Mutating a minibinder against a DUF413 domain-containing protein from Aeromonadales

Target sequence: MSFESEKPFNDFQHFARGIRRSGEFSIRESNLLEQCGTAMMELHKGIRKPKDETEEVFLKQLNSAEVITDPYAKVFKKYLQVIQPRHLHRLCSVGSDDDIGDFNSSSSSEDSNID

Starting binder sequence: HLRFEAYLSNYEIDKYNIFAYLLIIVNGREVFMILRFKKDEDYDANSEAGIIRRARRAAIAIARKYKKKNQ

The predicted pose of the binder on its target:
């Protein structure tokens, strides 16, 4: 059976009342995380290798920038997103053709208001 | 016209890997992305500044892919 683990998944550091009572996940999403989340985390961290096609698809979609269709990858990626801190460090911004080189100079965005 | 912004939300340093968690906003739509980097022999590359530099390079590459798809 895919995503087998010995214990249910929880994350009381990020969700003091548990995943189910967090308000971030539907009942179905919470069930998937509680049943499969330990295995999902182990696969994500590389602690274990995928044993079947279902687990391989999960990892492939989790690591993809494309739209996720796999329900396991969708819910686990959502979980990873929700638990990230709210501190964001800007990496780059592209609003026109190939202005990527300006990212390293920390150019002011004030000049872009002319356009 | 492509509007693309990328932010580093967090990073995690494991024994052999560094995970970078990116928030990407493309034409107003949020996309969460997970990057996995191998730890470098150069410890400066594994510092916060080094991780940000590698994440920035990856974000630029992603932006170019979105630009090509929109052409």
């Amino acid at each position: 059976m895919s995503f087998e683990s010995e214990k249910p998944f929880n994350d009381f550091q990020h969700f003091a009342r548990g995943i189910r009572r967090s308000g971030e996940f539907s009942i179905r999403e919470s069930n998937l995380l509680e049943q499969c989340g330990t295995a999902m985390m182990e696969l994500h961290k590389g602690i274990r290798k995928p044993k079947d096609e279902t687990e391989e698809v999960f990892l492939k979609q989790l690591n993809s920038a494309e739209v996720i269709t796999d329900p396991y990858a969708k819910v686990f990626k959502k979980y990873l997103q929700v638990i990230q801190p709210r501190h964001l460090h800007r990496l780059c911004s592209v609003g026109s053709d190939d202005d990527i080189g300006d990212f390293n100079s920390s150019s002011s965005s004030e000049d872009s208001n002319i356009d | 016209h492509l509007r693309f912004e990328a932010y580093l939300s967090n990073y995690e340093i494991d024994k052999y890997n560094i995970f970078a968690y990116l928030l990407i906003i493309v034409n107003g739509r949020e996309v969460f992305m997970i990057l996995r980097f191998k730890k470098d022999e150069d410890y400066d590359a594994n510092s916060e500044a080094g991780i940000i530099r590698r994440a920035r390079r990856a974000a630029i590459a992603i932006a170019r892919k979105y630009k090509k798809k929109n052409q």

All structures and binding outcomes here are computed predictions, and none has been checked by experiment.

1. Q: Does the D14E variant show enhanced predicted affinity over the starting binder, the first template? A: Yes, enhanced. In a binder loop, D14 forms a salt bridge with target K45. Glutamate keeps the bridge and also packs against K45, while binder E12 loses its own bridge to that lysine. The extra methylene probably gives the acid a more comfortable reach. D14E is carried forward in the template, the best design so far.

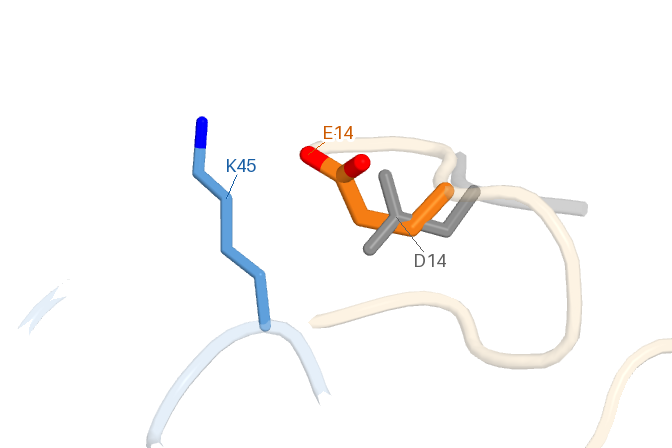
D14E beside target K45, with the old side chain gray, the new one orange and the target's residues blue. Here and below, any dashes link polar atoms that lie close in one sampled model; the text follows the consensus of the predictions, so the two can differ.

2. Q: In the computational model, does H1S + I34Q tighten or loosen the complex? A: It loosens it greatly. Binder H1, at the chain's tip, only grazes target S96, while I34 on strand 3 rests against target L62. The variant cannot be placed reliably on the target. A polar amide may suit that leucine poorly, but the two mutations are not tested separately. The template stands.

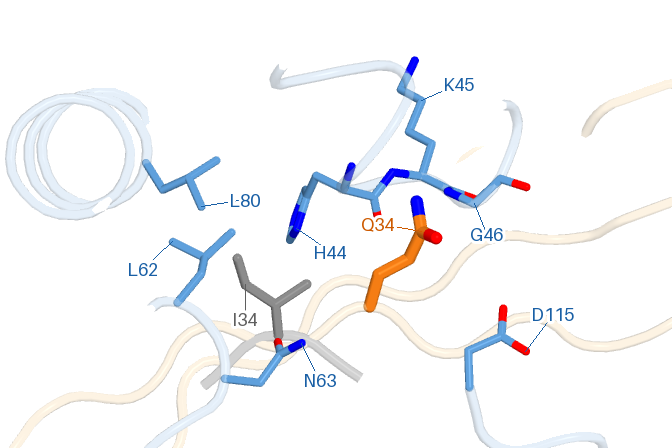
I34Q with nearby target residues, including H44, L62 and L80.

3. Q: Is the L2F variant predicted to be a poorer binder than the template? A: No, a better one. In the binder's opening loop, L2 only brushes target V94, G95 and S96. F2 packs against S96 and hydrogen-bonds to it through the backbone, although binder I60 loses contact with target F103. The ring may help settle the loop where its backbone can pair with the target. L2F joins the template.

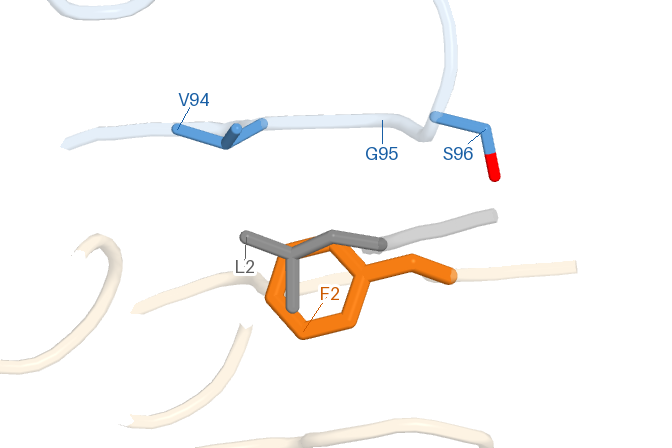
L2F beside target V94, G95 and S96.

4. Q: Does F32W strengthen or weaken the modelled complex? A: It weakens it severely. On binder strand 3, F32 nestles among target K77, L80, Q81 and Q84, at the end of a helix, and its backbone hydrogen-bonds to K77. With tryptophan, no dependable binding arrangement emerges. The double ring is probably too bulky for this site, and the template keeps F32.

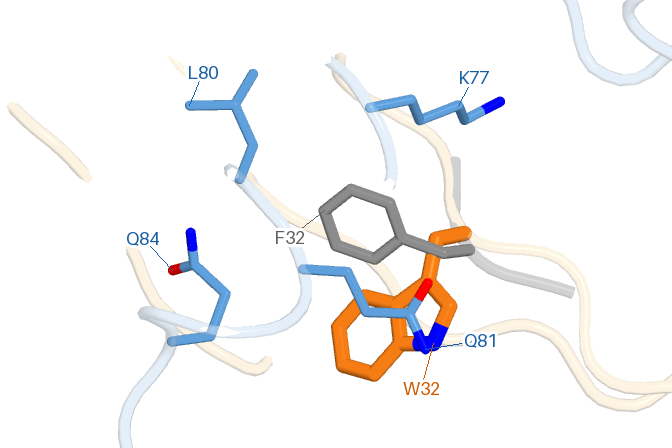
F32W among target K77, L80, Q81 and Q84.

5. Q: Does the F32Y variant show enhanced predicted affinity over the template? A: No, greatly diminished. Tyrosine keeps the backbone bond to target K77 and the packing against K77, Q81 and Q84, but loses L80. Elsewhere, binder A6 gains contact with target L91 and binder F2 loses a hydrogen bond to target S96. The added hydroxyl may be unwelcome near a leucine, though these modest changes do not fully explain so large a drop. The template stands.

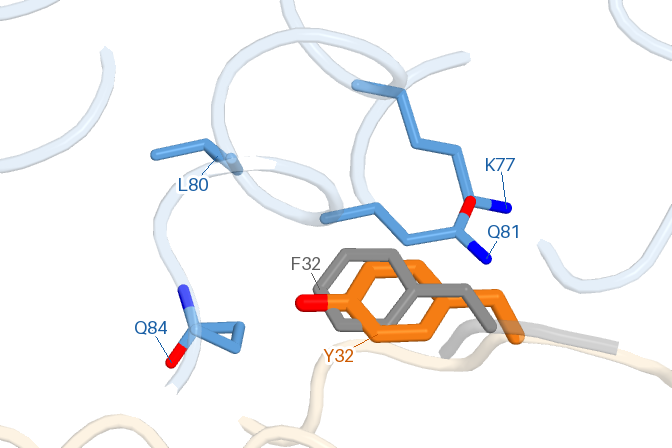
F32Y among target K77, L80, Q81 and Q84.

6. Q: In the computational model, does Y21R tighten or loosen the complex? A: It loosens it greatly. Y21, on binder strand 2, hydrogen-bonds to target H44 and lies against target Q84. With arginine, the binder's placement becomes uncertain. A flexible, charged chain seems a poor substitute for a rigid ring that holds its hydroxyl in position. Y21 stays.

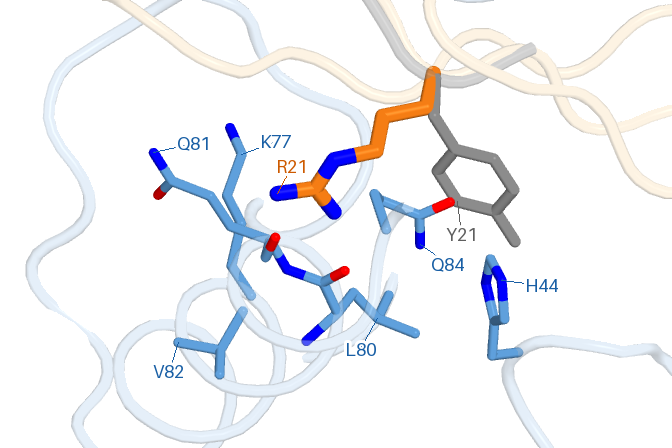
Y21R laid onto the template's pose, near target H44, L80 and Q84.

7. Q: Is the S9R + D40E variant predicted to be a poorer binder than the template? A: No, a better one. On binder strand 1, S9 hydrogen-bonds to the backbone of target P85. Arginine bonds to the backbones of target Q81, Q84 and P85 and packs against Q84 and L88, as suits a long chain tipped with hydrogen-bond donors. Binder loop position 40 makes no lasting target contact with either acid. S9R is thus the likelier contributor, though this pair does not isolate it. Both mutations enter the template.

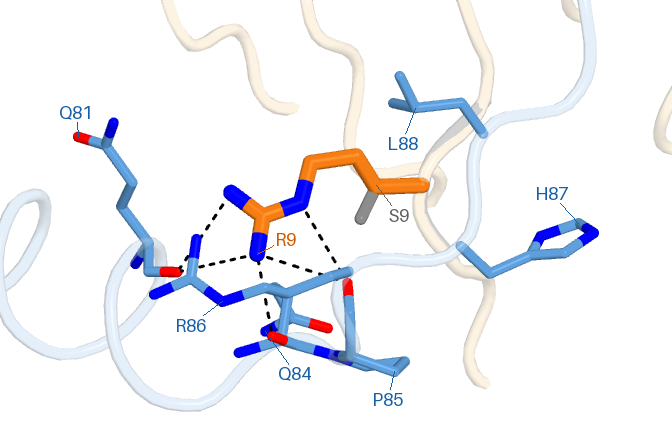
S9R beside target Q81, Q84, P85 and L88.

8. Q: Does F32N + Y66F strengthen or weaken the modelled complex? A: It weakens it severely. F32N removes the ring that lies against target K77, L80, Q81 and Q84, whereas Y66, on the binder's helix, only skims target A65. The variant has no trustworthy pose. Loss of the ring is the stronger suspect, and neither mutation is kept.

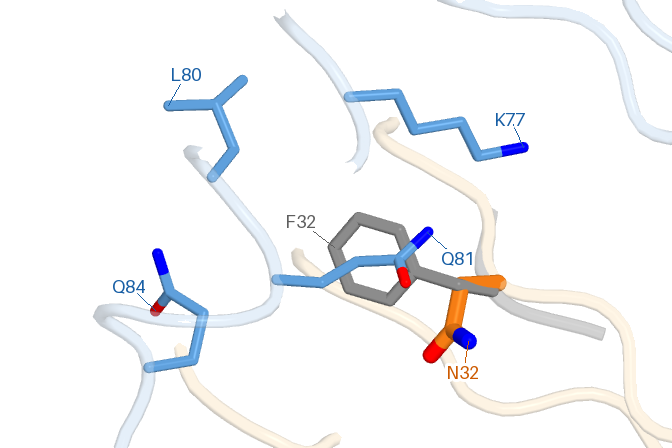
F32N among target K77, L80, Q81 and Q84.

9. Q: Does the R9L + R56F variant show enhanced predicted affinity over the template? A: No, diminished. Binder L9 still packs against target Q84 and L88 but cannot make arginine's hydrogen bonds. On the binder's helix, F56 touches target L91 and C92 but gives up the bond from R56 to the L91 backbone. Added packing, including binder E5 against target S93, apparently fails to repay these losses. The template is unchanged.

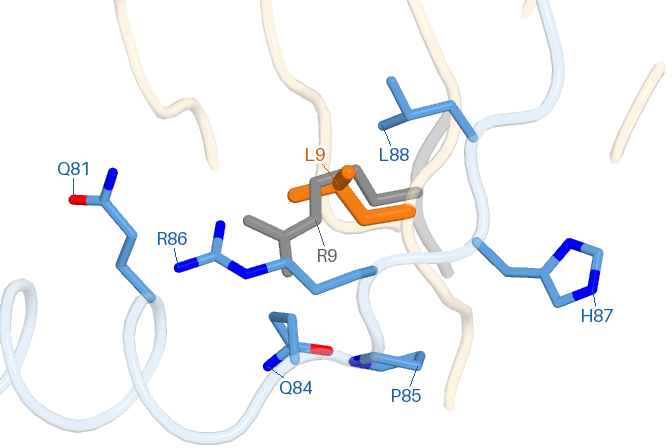
R9L beside target Q81, Q84, P85 and L88.

10. Q: In the computational model, does F4I + R56H tighten or loosen the complex? A: It loosens it. On binder strand 1, I4 keeps the backbone pairing with target V94 but lacks phenylalanine's contact with target C92. Binder H56 preserves both the hydrogen bond and the packing with target L91. Binder R3 gains a bond to target S93, while binder K67 loses one to target S96. The contacts do not settle which mutation is responsible, and both are dropped.

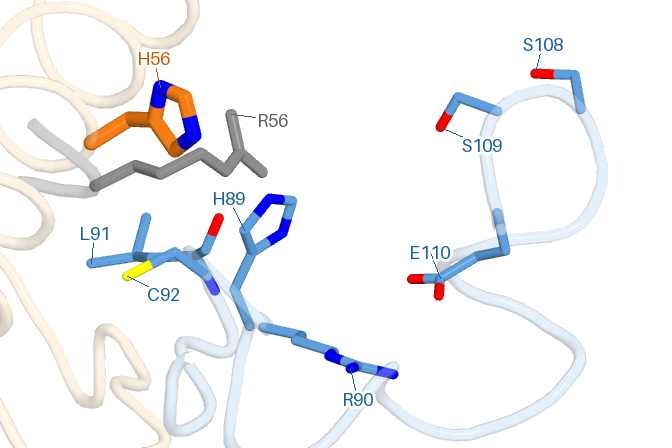
R56H near target H89, R90, L91 and C92.

11. Q: Is the I34Y variant predicted to be a poorer binder than the template? A: Yes, a far poorer one. Binder I34 makes a hydrophobic contact with target L62, and with tyrosine the model finds no convincing fit. Together with the earlier variant containing I34Q, this suggests a preference for a compact, nonpolar side chain. I34 stays.

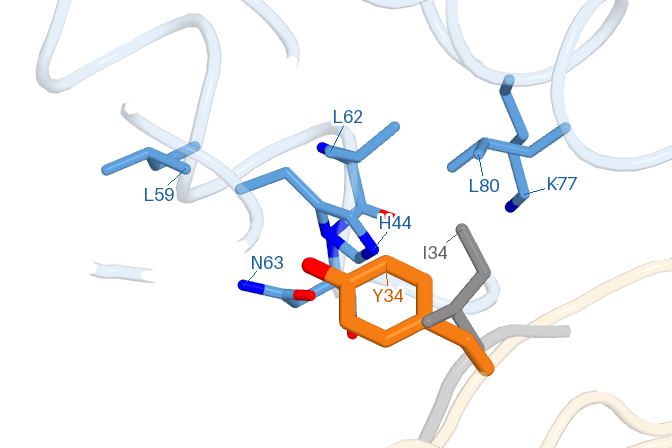
I34Y laid onto the template's pose, near target H44, L59, L62 and L80.

12. Q: Does F4D strengthen or weaken the modelled complex? A: It weakens it. Aspartate keeps the backbone pairing with target V94 and packs there instead of against C92. The binder shifts, and its E5 and E12 gain salt bridges to target R90 and K45, respectively. However, binder F2 loses its hydrogen bonds to target S96, and binder R9 its bond to target Q81. A charge at position 4 may disturb how the strand sits. F4 stays.

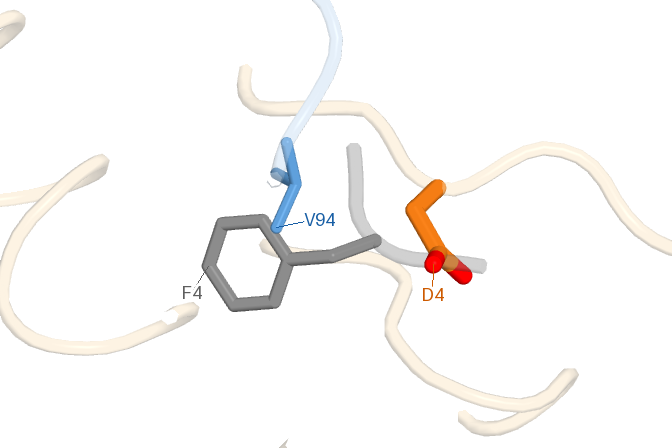
F4D beside target V94, with the template laid onto the variant's pose.

13. Q: Does the R9L variant show enhanced predicted affinity over the template? A: No, diminished. Leucine again packs against target Q84 and L88 without bonding to the backbones of Q81, Q84 and P85. Binder L23 also loses contact with target L88, and binder K67 its bond to target S96. R9L is therefore costly even without R56F, probably because packing cannot replace those hydrogen bonds. R9 stays.

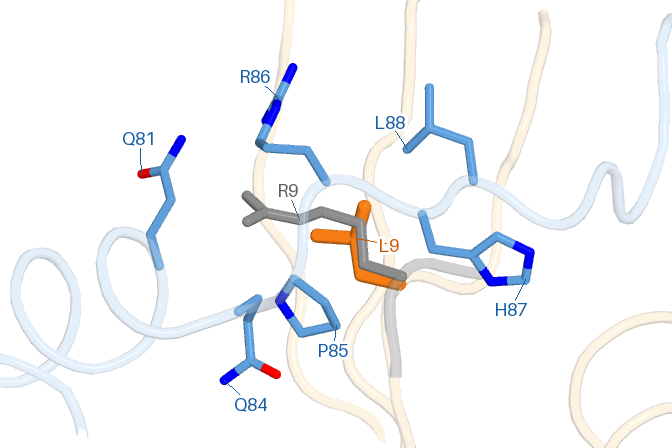
R9L with target Q81, Q84, P85 and L88.

14. Q: In the computational model, does F32N tighten or loosen the complex? A: It loosens it greatly. The binder again lacks a reliable position, so F32N does this damage without Y66F. Small, polar asparagine presumably cannot cover target L80 and its neighbours. Since tryptophan and tyrosine also fare badly, the site appears to select for both size and a wholly nonpolar ring. The template keeps F32.

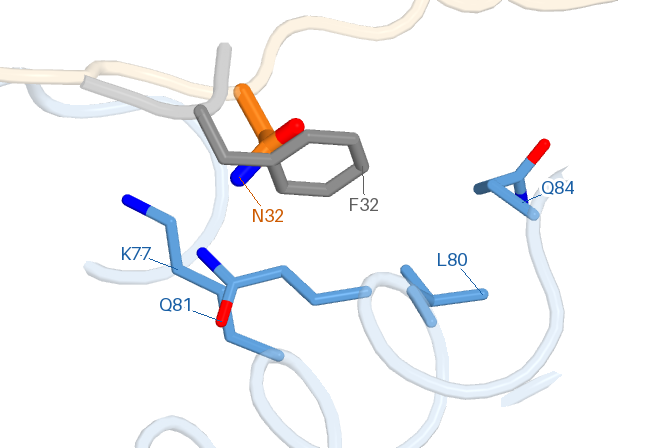
F32N with target K77, L80, Q81 and Q84.

15. Q: Is the F4R + R9S variant predicted to be a poorer binder than the template? A: Yes, a far poorer one. Binder R4 pairs with and packs against target V94 but loses C92. Binder S9 retains only the bond to the target P85 backbone. Binder F2 also loses its hydrogen bonds to target S96, as with F4D, and binder L22 parts from target L91. Both mutations plausibly contribute, and neither is kept.

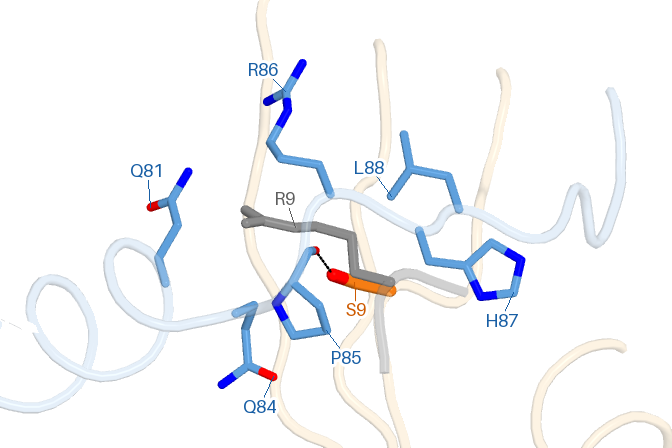
R9S beside target Q81, Q84, P85 and L88.

16. Q: Does F4V strengthen or weaken the modelled complex? A: Neither; it fares about the same. Valine loses the contact with target C92 but keeps the backbone pairing with V94. Binder R3 gains a bond to target S93, while binder F2 and K67 each lose one to target S96. The ring thus seems dispensable when a nonpolar, strand-favoring residue replaces it. This hints that R56H contributes to the drop with F4I + R56H, though isoleucine need not behave like valine. The template keeps F4.

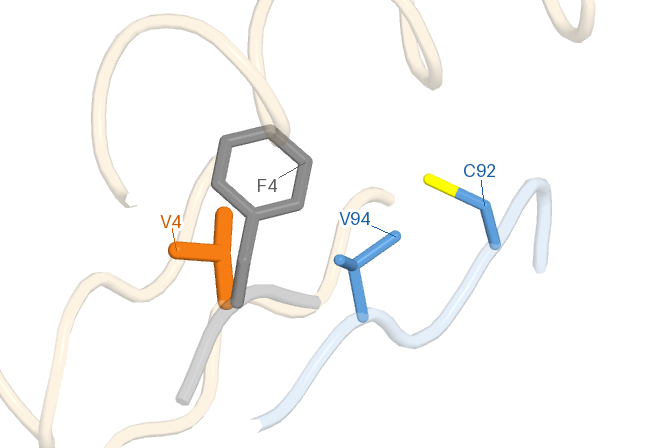
F4V beside target C92 and V94.

17. Q: Does the R56D variant show enhanced predicted affinity over the template? A: No, diminished. Aspartate still touches target L91 but loses the hydrogen bond to its backbone. Further along the helix, binder A59 loses contact with target L91, and binder K67 its bond to target S96. A short acid with no donor group probably anchors the helix less well. R56 stays.

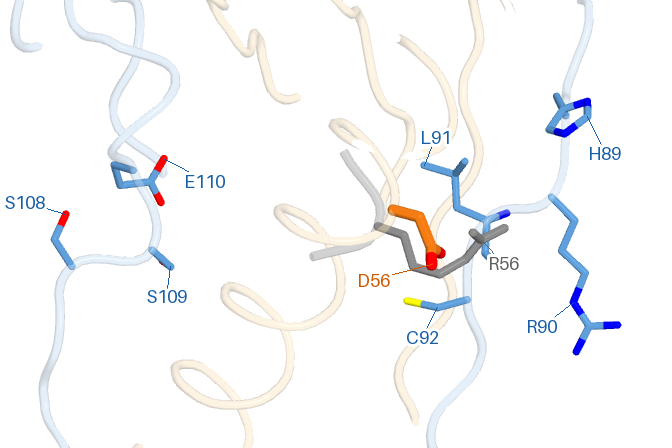
R56D near target H89, R90, L91 and C92.

18. Q: In the computational model, does R9T tighten or loosen the complex? A: It loosens it greatly. Threonine hydrogen-bonds to target Q84 and packs against Q84 and L88, but arginine's bonds to the target backbone disappear. Binder N10 also loses its bond to target Q84, and binder L23 its contact with target L88. Threonine seems too short to span the site, though the contacts do not clearly explain why it costs more than leucine. The template stands.

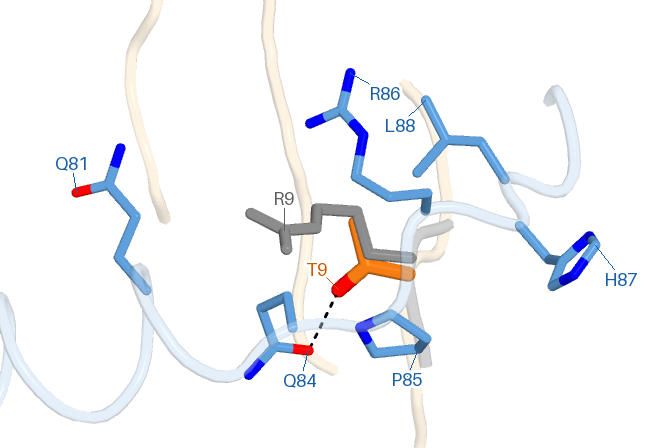
R9T beside target Q81, Q84, P85 and L88.

The best design overall carries L2F + S9R + D14E + D40E. It is predicted to bind far better than the starting binder, and its interface is modelled with confidence.

Final binder sequence: HFRFEAYLRNYEIEKYNIFAYLLIIVNGREVFMILRFKKEEDYDANSEAGIIRRARRAAIAIARKYKKKNQ

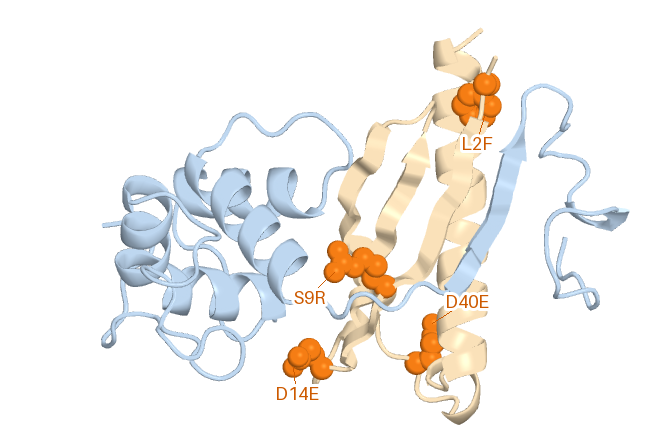
The final complex, with the target pale blue, the binder pale orange and the side chains of L2F, S9R, D14E and D40E as orange spheres.

The predictions favor a binder whose positions 2, 4, 6 and 8 pair backbone to backbone with the target from H89 to S96. Phenylalanine does better than leucine at binder position 2, while position 4 accepts phenylalanine or valine and appears to disfavor charge. Binder L8, L22, A55 and A59 give target L91 a nonpolar surround, and binder R56 bonds to its backbone, a role that aspartate cannot fill.

Among the polar contacts, the predictions favor reach. Arginine at binder position 9 spans the backbones of target Q81, Q84 and P85, and glutamate at position 14 both packs against and salt-bridges to target K45. Leucine and short polar side chains are best avoided at position 9.

Against the target's helices, the predictions favor keeping binder Y21 by target H44, binder F32 on target L80 and binder I34 on target L62. Avoid arginine at 21, larger or more polar replacements at 32, and tyrosine, and probably other polar side chains, at 34.